The target is the bacterial small ribosomal subunit protein uS11.

Target sequence: MSSGVLNIQATFNNTIVTLADKDGNVIASSSSGSMGFKGTKKGTPFAASKVGDFIGEKAQAMGIKEVEAVIRGVGPGRESALRSFMGKGIEITAILDTTPVPHNGPKPKKRRRV

Starting antibody Fv, with VH and VL each numbered sequentially: VH: QVQLQQSGAELVKPGASVKLSCKASGYNIALYFLYWVKQRPGQGLEWIGEIFAFSDSTNFNEKFKSKATLTVDKSSSTAYMQLSSLTSEDSAVYYCTRQGPFQYWGQGTLVTVSA VL: DIQMTQSPASLSVSVGETVTITCRASENIFSSLAWYQQKQGKSPQLLVYAANNLADGVPSRFSGSGSGTQYSLKINSLQSEDFGSYYCQHYQVTPFTFGGGTKLEIK

Predicted complex (target, then binder):
Amino acid sequence: MSSGVLNIQATFNNTIVTLADKDGNVIASSSSGSMGFKGTKKGTPFAASKVGDFIGEKAQAMGIKEVEAVIRGVGPGRESALRSFMGKGIEITAILDTTPVPHNGPKPKKRRRV
Amino acid sequence: QVQLQQSGAELVKPGASVKLSCKASGYNIALYFLYWVKQRPGQGLEWIGEIFAFSDSTNFNEKFKSKATLTVDKSSSTAYMQLSSLTSEDSAVYYCTRQGPFQYWGQGTLVTVSA
Amino acid sequence: DIQMTQSPASLSVSVGETVTITCRASENIFSSLAWYQQKQGKSPQLLVYAANNLADGVPSRFSGSGSGTQYSLKINSLQSEDFGSYYCQHYQVTPFTFGGGTKLEIK
């Protein structure tokens, strides 16, 4: 298993990071809450970095070399979790922002690629 | 393969500004944090700051927060660092580097501040 | 800010010897640590990331170890091409910082 999908859900009060394979099977999942952070600390960039580190260690141990990152939410841990995951030596092949649009129009499904 | 090509040496006067460039090839510059490092002659490495072009977010070492400005032009795959109000303390080699599974460094740009 | 204390500052050794360079962080950096080699006149090159993972193309005589606040780079059977400067760097939380460096001279 050399590739996967990294899901990051970042809210004001929590950061959730899930690693899955290309078939959608969850390999590892964690959150700032499950890592032991409490209250307002759960939404901090520091807490998010610990979640990213943990999932990155799991990815590294499984031999995953690259992921697509799927990001949802606007919480402050969004980029910190991603940075910490990348620091474990895994490449990012794409970043998709699936944050819901707040307007009455259809929810975007388009991939934001840079 | 992944390469970071930096602009050439600069000779500048005190008080001036300089804009250094770092052209990325072999990967999408927007998907990775890119950071800048200072090295004065005969001295160690100092981390200046970083930019994540996906969101244009930046972070800086406090020492450099008023000295350096970081930008990325995604269409040309080029990162820039502007150094302002130059003094002799700013005479150094400046490196750009990509954070990720393969840490790639530019070749460095020498900046000499001389009256 | 997290401070990195690197020792020794310089070391004069012979080819074939084993060298250990140490780096102490002022607080837990959770193995978010890299080691770089820099030869005179060249840019730094990554040797080790995540405390103990060798970068691609790095000879197996290099190894990293440690956790928490204490980290080491070990060079077994030193070769003449290994002289230069070595730096640790944490990337746990911004600002990232480098150790002061170790100049490795061949005796």

Every structure and binding outcome here is computed, not measured.

What does VH L31N do in CDR-H1?

Result: The candidate ranks about level with the parent sequence. Leucine packs against the target's T93, A94 and I95, where a loop runs into a strand, while the more polar asparagine only grazes them. VH F54 picks up target D97, which may compensate. The swap is not kept.

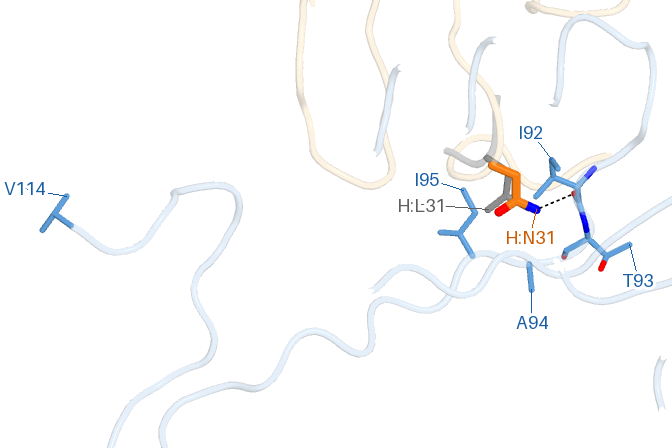
VH L31N beside target I92 to I95, with the old side chain gray, the new one orange and the target blue. Each close-up shows one of several predicted models, with close polar atoms joined by dashes; the discussion ignores those that don't recur across predictions.

How about VH Y32W + VH F52V + VL F30G?

Result: Computed binding drops sharply, and no reliable complex emerges. In the parent sequence, VH Y32 rests on target M86 and hydrogen-bonds to the I92 backbone. VH F52 covers target E79, L82 and I95, and VL F30 leans on target K50. Enlarging one ring and removing two probably spoils the fit, but no single swap can be blamed.

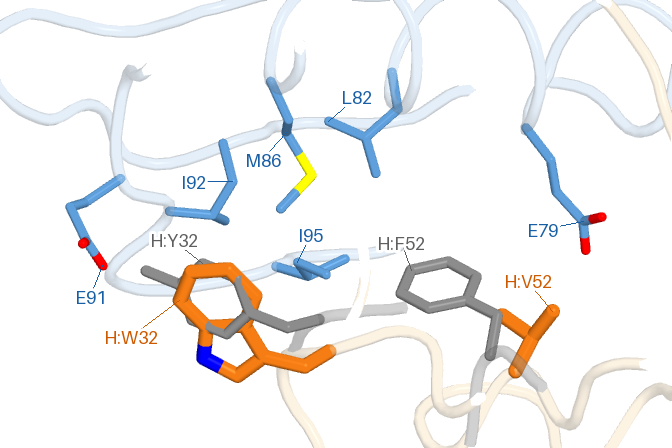
VH Y32W + VH F52V with target E79, L82, M86 and I92.

Where does VH F33L + VH F102K land?

Result: It ranks far lower, again without a dependable placement. VH F33 normally lies against R83 and M86 on a target helix, and leucine may be a poor substitute for its flat face. VH F102 only brushes target E91, so it could matter more to the antibody's own packing.

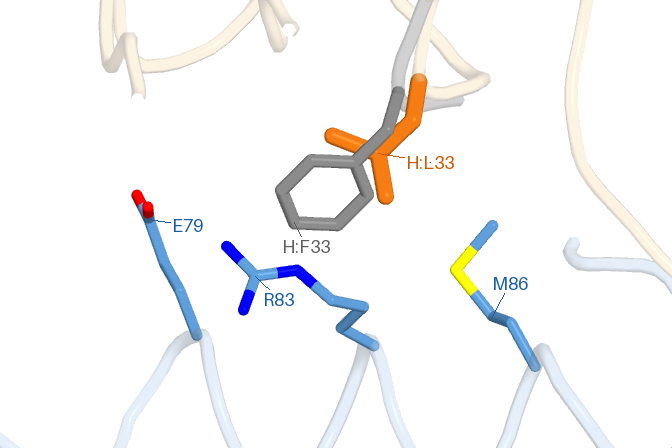
VH F33L, overlaid on the parent's pose, with target E79, R83 and M86.

What happens with VL Q92D in CDR-L3?

Result: This swap is expected to enhance affinity. Glutamine's hydrogen bond to target K50 becomes a salt bridge, an attraction that apparently outweighs having the target's negative D53 nearby. VH L31 also gains packing on target I92. The candidate becomes the parent sequence.

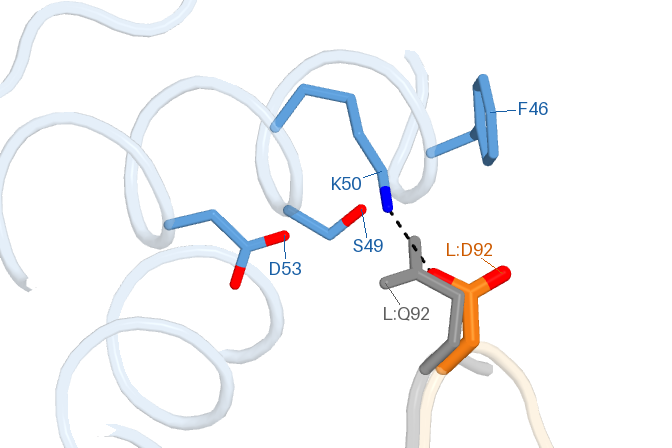
VL Q92D near target F46, K50 and D53.

And VL T94L, in the same loop?

Result: Computed binding goes up, and the swap is carried forward. Threonine hardly reaches target R83, whereas the longer leucine packs against it. Arginine has a hydrocarbon stem beneath its charged tip, which plausibly suits a nonpolar neighbor.

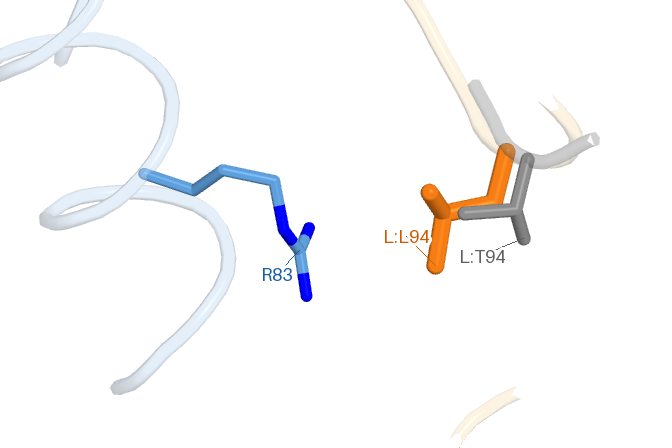
VL T94L beside target R83.

How does VH L31N + VL S32N + VL V93N fare?

Result: It outperforms the parent sequence in silico, and all three swaps stay. VH N31 now packs on target I92, A94 and I95 and hydrogen-bonds to the T93 backbone. VL N32 hydrogen-bonds to target D53 and K88, which serine scarcely reached, while VL N93 largely gives up valine's packing on target F46. Since VH L31N was neutral alone, VL S32N is a plausible contributor, though it is not isolated.

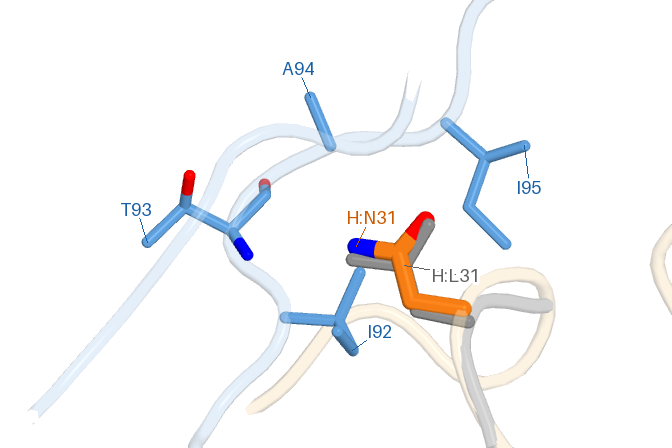
VH L31N alongside target I92, T93, A94 and I95.

What comes of VH F54L + VH Q99D?

Result: The pair is expected to hurt considerably. VH L54 keeps target I95 but loses the ring's contact with D97. In CDR-H3, the shorter, charged VH D99 barely reaches target M86, where glutamine packed. Either loss could contribute.

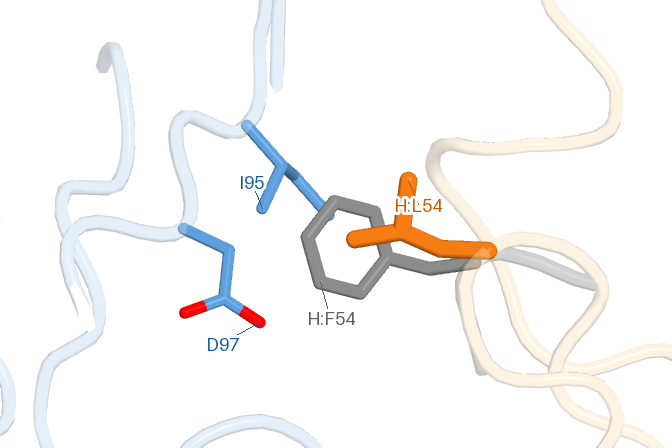
VH F54L with target I95 and D97.

What about VH Q103K + VL I29V?

Result: The candidate ranks higher and becomes the parent sequence. Neither position holds a steady target contact before or after, so direct contacts don't explain the gain. VL F30 does gain packing on target F46, perhaps through a small shift in CDR-L1.

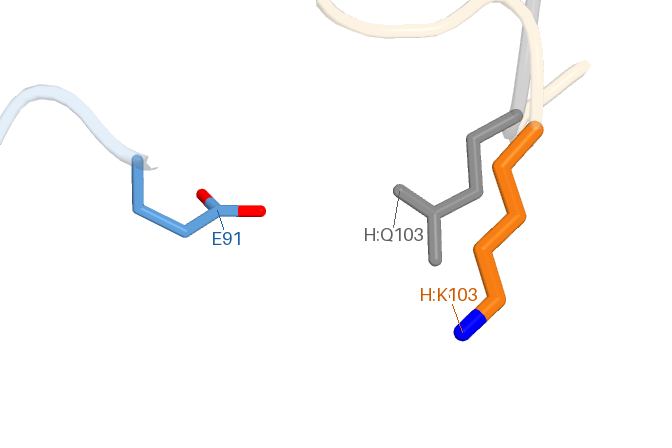
VH Q103K with target E91.

How does VH F54L + VL Y49S + VL L94H compare?

Result: Computed binding falls steeply. VH L54 again loses target D97. Serine at framework position VL 49 gives up tyrosine's packing on target K88 and G89, and VL H94 only skims target R83. Each swap thins a different patch, and the costs may add up.

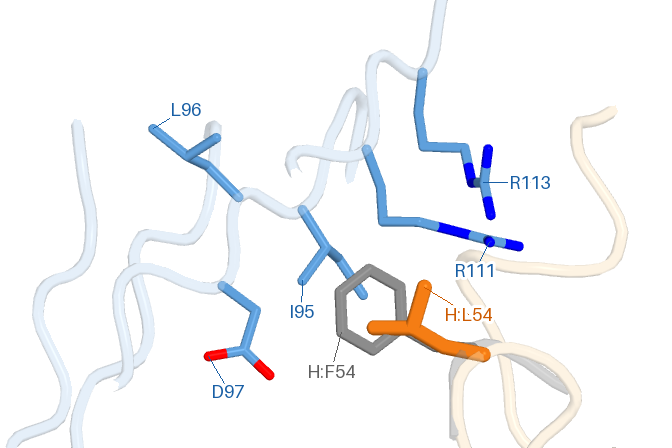
VH F54L near target I95, L96 and D97.

What is the effect of VH E50V + VL Y49V?

Result: It underperforms badly in silico, with no trustworthy binding pose. Valine cannot form the salt bridge that VH E50 makes with target R83, and it is much smaller than the VL tyrosine covering target K88 and G89. Both losses are plausible causes.

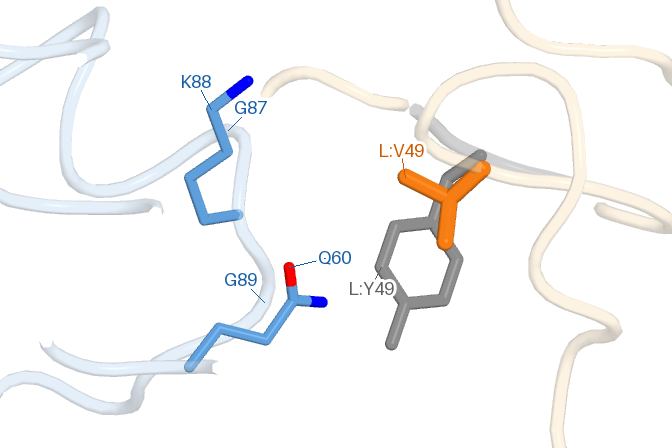
VL Y49V, overlaid on the parent's pose, with target G87, K88 and G89.

Does VH F54W change things in CDR-H2?

Result: Expected affinity is essentially unchanged, so phenylalanine stays. Tryptophan keeps target I95 and D97 and extends to I71 and R78. There seems to be room for a larger ring, but the added contact brings no computed benefit.

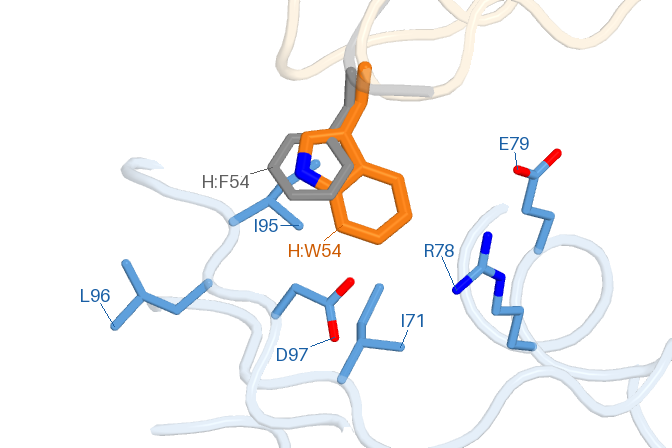
VH F54W among target I71, R78, I95 and D97.

What does VH Y32R do?

Result: The swap is expected to reduce affinity. Arginine still packs on target M86 and I92, and it turns tyrosine's hydrogen bond with E91 into a salt bridge. However, the bond to the target's I92 backbone disappears. That bond and a rigid ring may be worth more here than a charge pair.

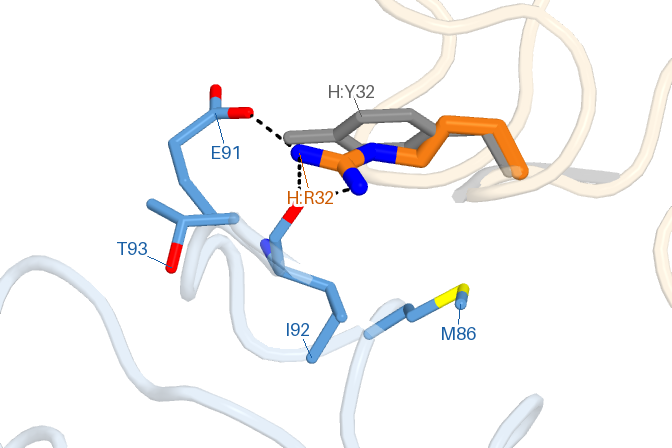
VH Y32R with target M86, E91 and I92.

How does VH Q99D behave on its own?

Result: It ranks lower. In this parent sequence, glutamine hydrogen-bonds to the backbone of target R83. Aspartate loses that bond and brings negative charge close to target E91, a likely source of repulsion. VH N31 also loses its bond to the target's I92 backbone, and VH P101 shifts from target G89 to G87.

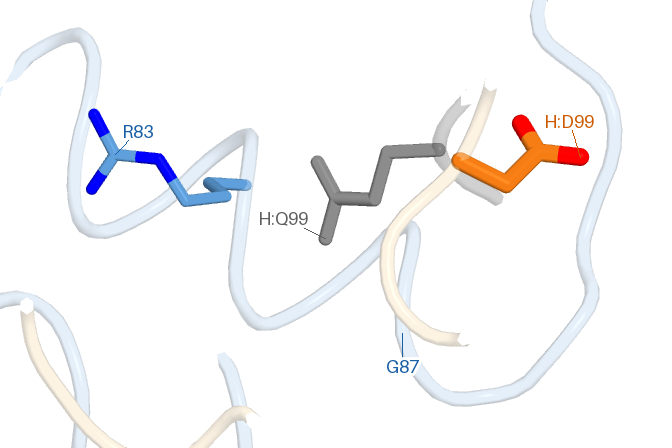
VH Q99D near target R83 and G87.

And VH Y32H + VH Q99G together?

Result: Computed binding holds about steady, and the pair is not adopted. Histidine preserves tyrosine's packing and its hydrogen bonds to target E91 and the I92 backbone. Glycine loses the bond to the target's R83 backbone but adds no charge. This suggests that aspartate's trouble at VH 99 lies more in its charge than in the missing bond.

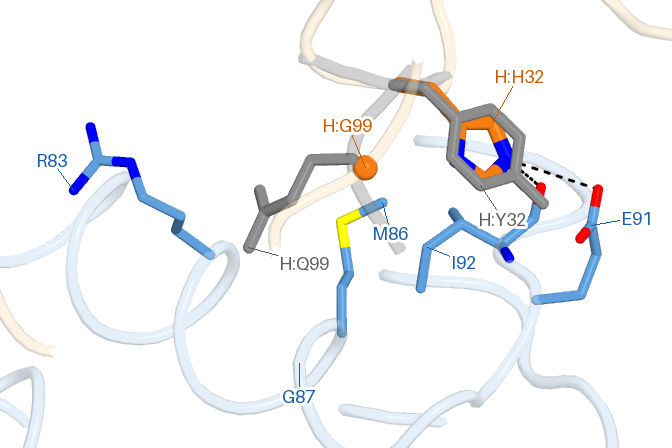
VH Y32H + VH Q99G with target R83, M86, E91 and I92.

Where does VH F54A + VL Y49V rank?

Result: It ranks far below the parent sequence. VH A54 has no lasting contact with the target strand at I95 and D97. VL V49 leaves target K88 and G89 and only grazes G87, while VL Y91 loses its hydrogen bond to that glycine's backbone. The small side chains probably cannot span the gaps the rings filled.

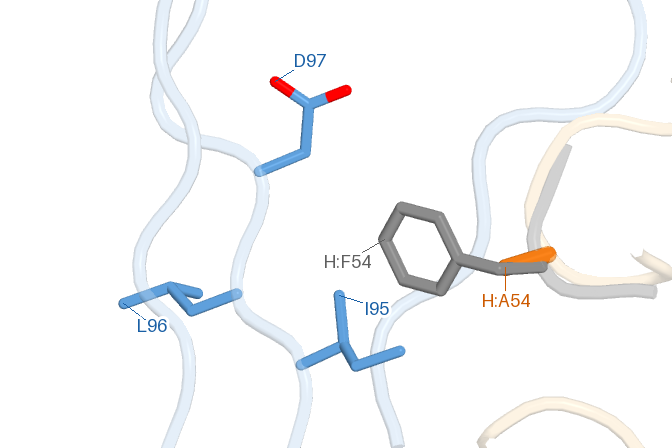
VH F54A beside target I95, L96 and D97.

What follows from VH R98T + VL N53T?

Result: Computed binding goes down. VH R98 forms a salt bridge with target E91, and threonine loses it. Nearby, the hydrogen bonds from VH Y32 to target E91 and from VH Q99 to the R83 backbone also vanish. VL 53 barely meets target Q60 either way, making the arginine swap the likelier cause.

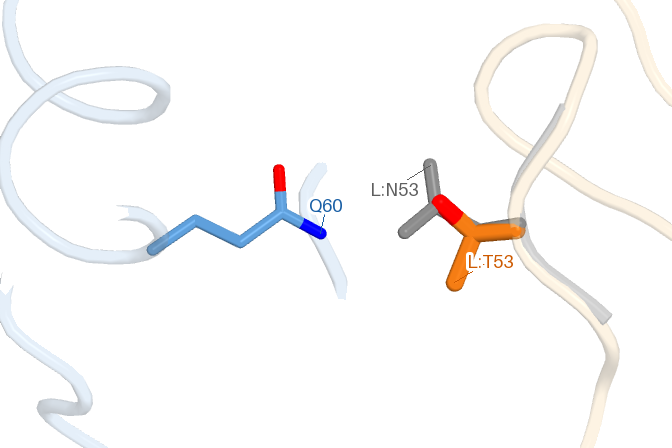
VL N53T near target Q60.

How does VH F52W + VH F54L + VL F30Y perform?

Result: It underperforms in silico. VH W52 keeps its predecessor's contacts and adds target I71, while VL Y30 still covers target F46 and K50. But VH L54 loses target D97, VH S55 loses its hydrogen bond to target E79, and the negative VH E50 now sits near that glutamate. A rearranged CDR-H2 may be responsible.

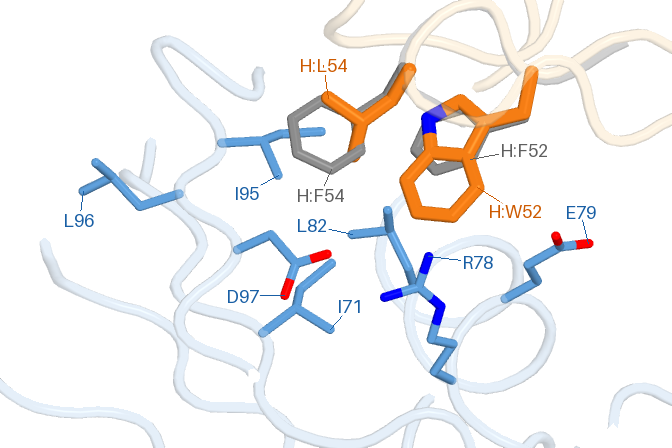
VH F52W + VH F54L with target I71, E79, L82, I95 and D97.

The best design carries VH L31N + VH Q103K + VL I29V + VL S32N + VL Q92D + VL V93N + VL T94L. It ranks far higher than the start, with a confidently predicted interface.

Final sequence: VH: QVQLQQSGAELVKPGASVKLSCKASGYNIANYFLYWVKQRPGQGLEWIGEIFAFSDSTNFNEKFKSKATLTVDKSSSTAYMQLSSLTSEDSAVYYCTRQGPFKYWGQGTLVTVSA VL: DIQMTQSPASLSVSVGETVTITCRASENVFSNLAWYQQKQGKSPQLLVYAANNLADGVPSRFSGSGSGTQYSLKINSLQSEDFGSYYCQHYDNLPFTFGGGTKLEIK

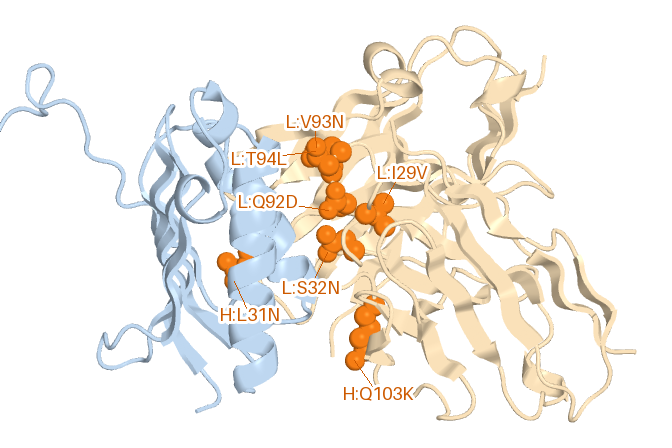
The final complex, with the target pale blue, the binder pale orange and the changed side chains as orange spheres.

So what does this target want? The predictions favor aromatic side chains at VH 32, 33, 52 and 54, covering the target surface from E79, L82 and M86 across to I92, I95 and D97. They also favor rings at VL 30, against target F46 and K50, and VL 49, against target K88 and G89. Much of this evidence comes from combined swaps.

Around those rings, the favored design matches charges: VH E50 with target R83, VH R98 with target E91, and VL D92 with target K50. VL L94 adds nonpolar packing on R83. Small polar residues supply hydrogen bonds, with VH N31 reaching the target's I92 and T93 backbone, VH S55 and S57 reaching E79, and VL N32 reaching D53 and K88.

The predictions argue against aspartate at VH 99, arginine at VH 32, and combinations that break the salt bridges or trade the contacting rings for smaller, nonaromatic side chains.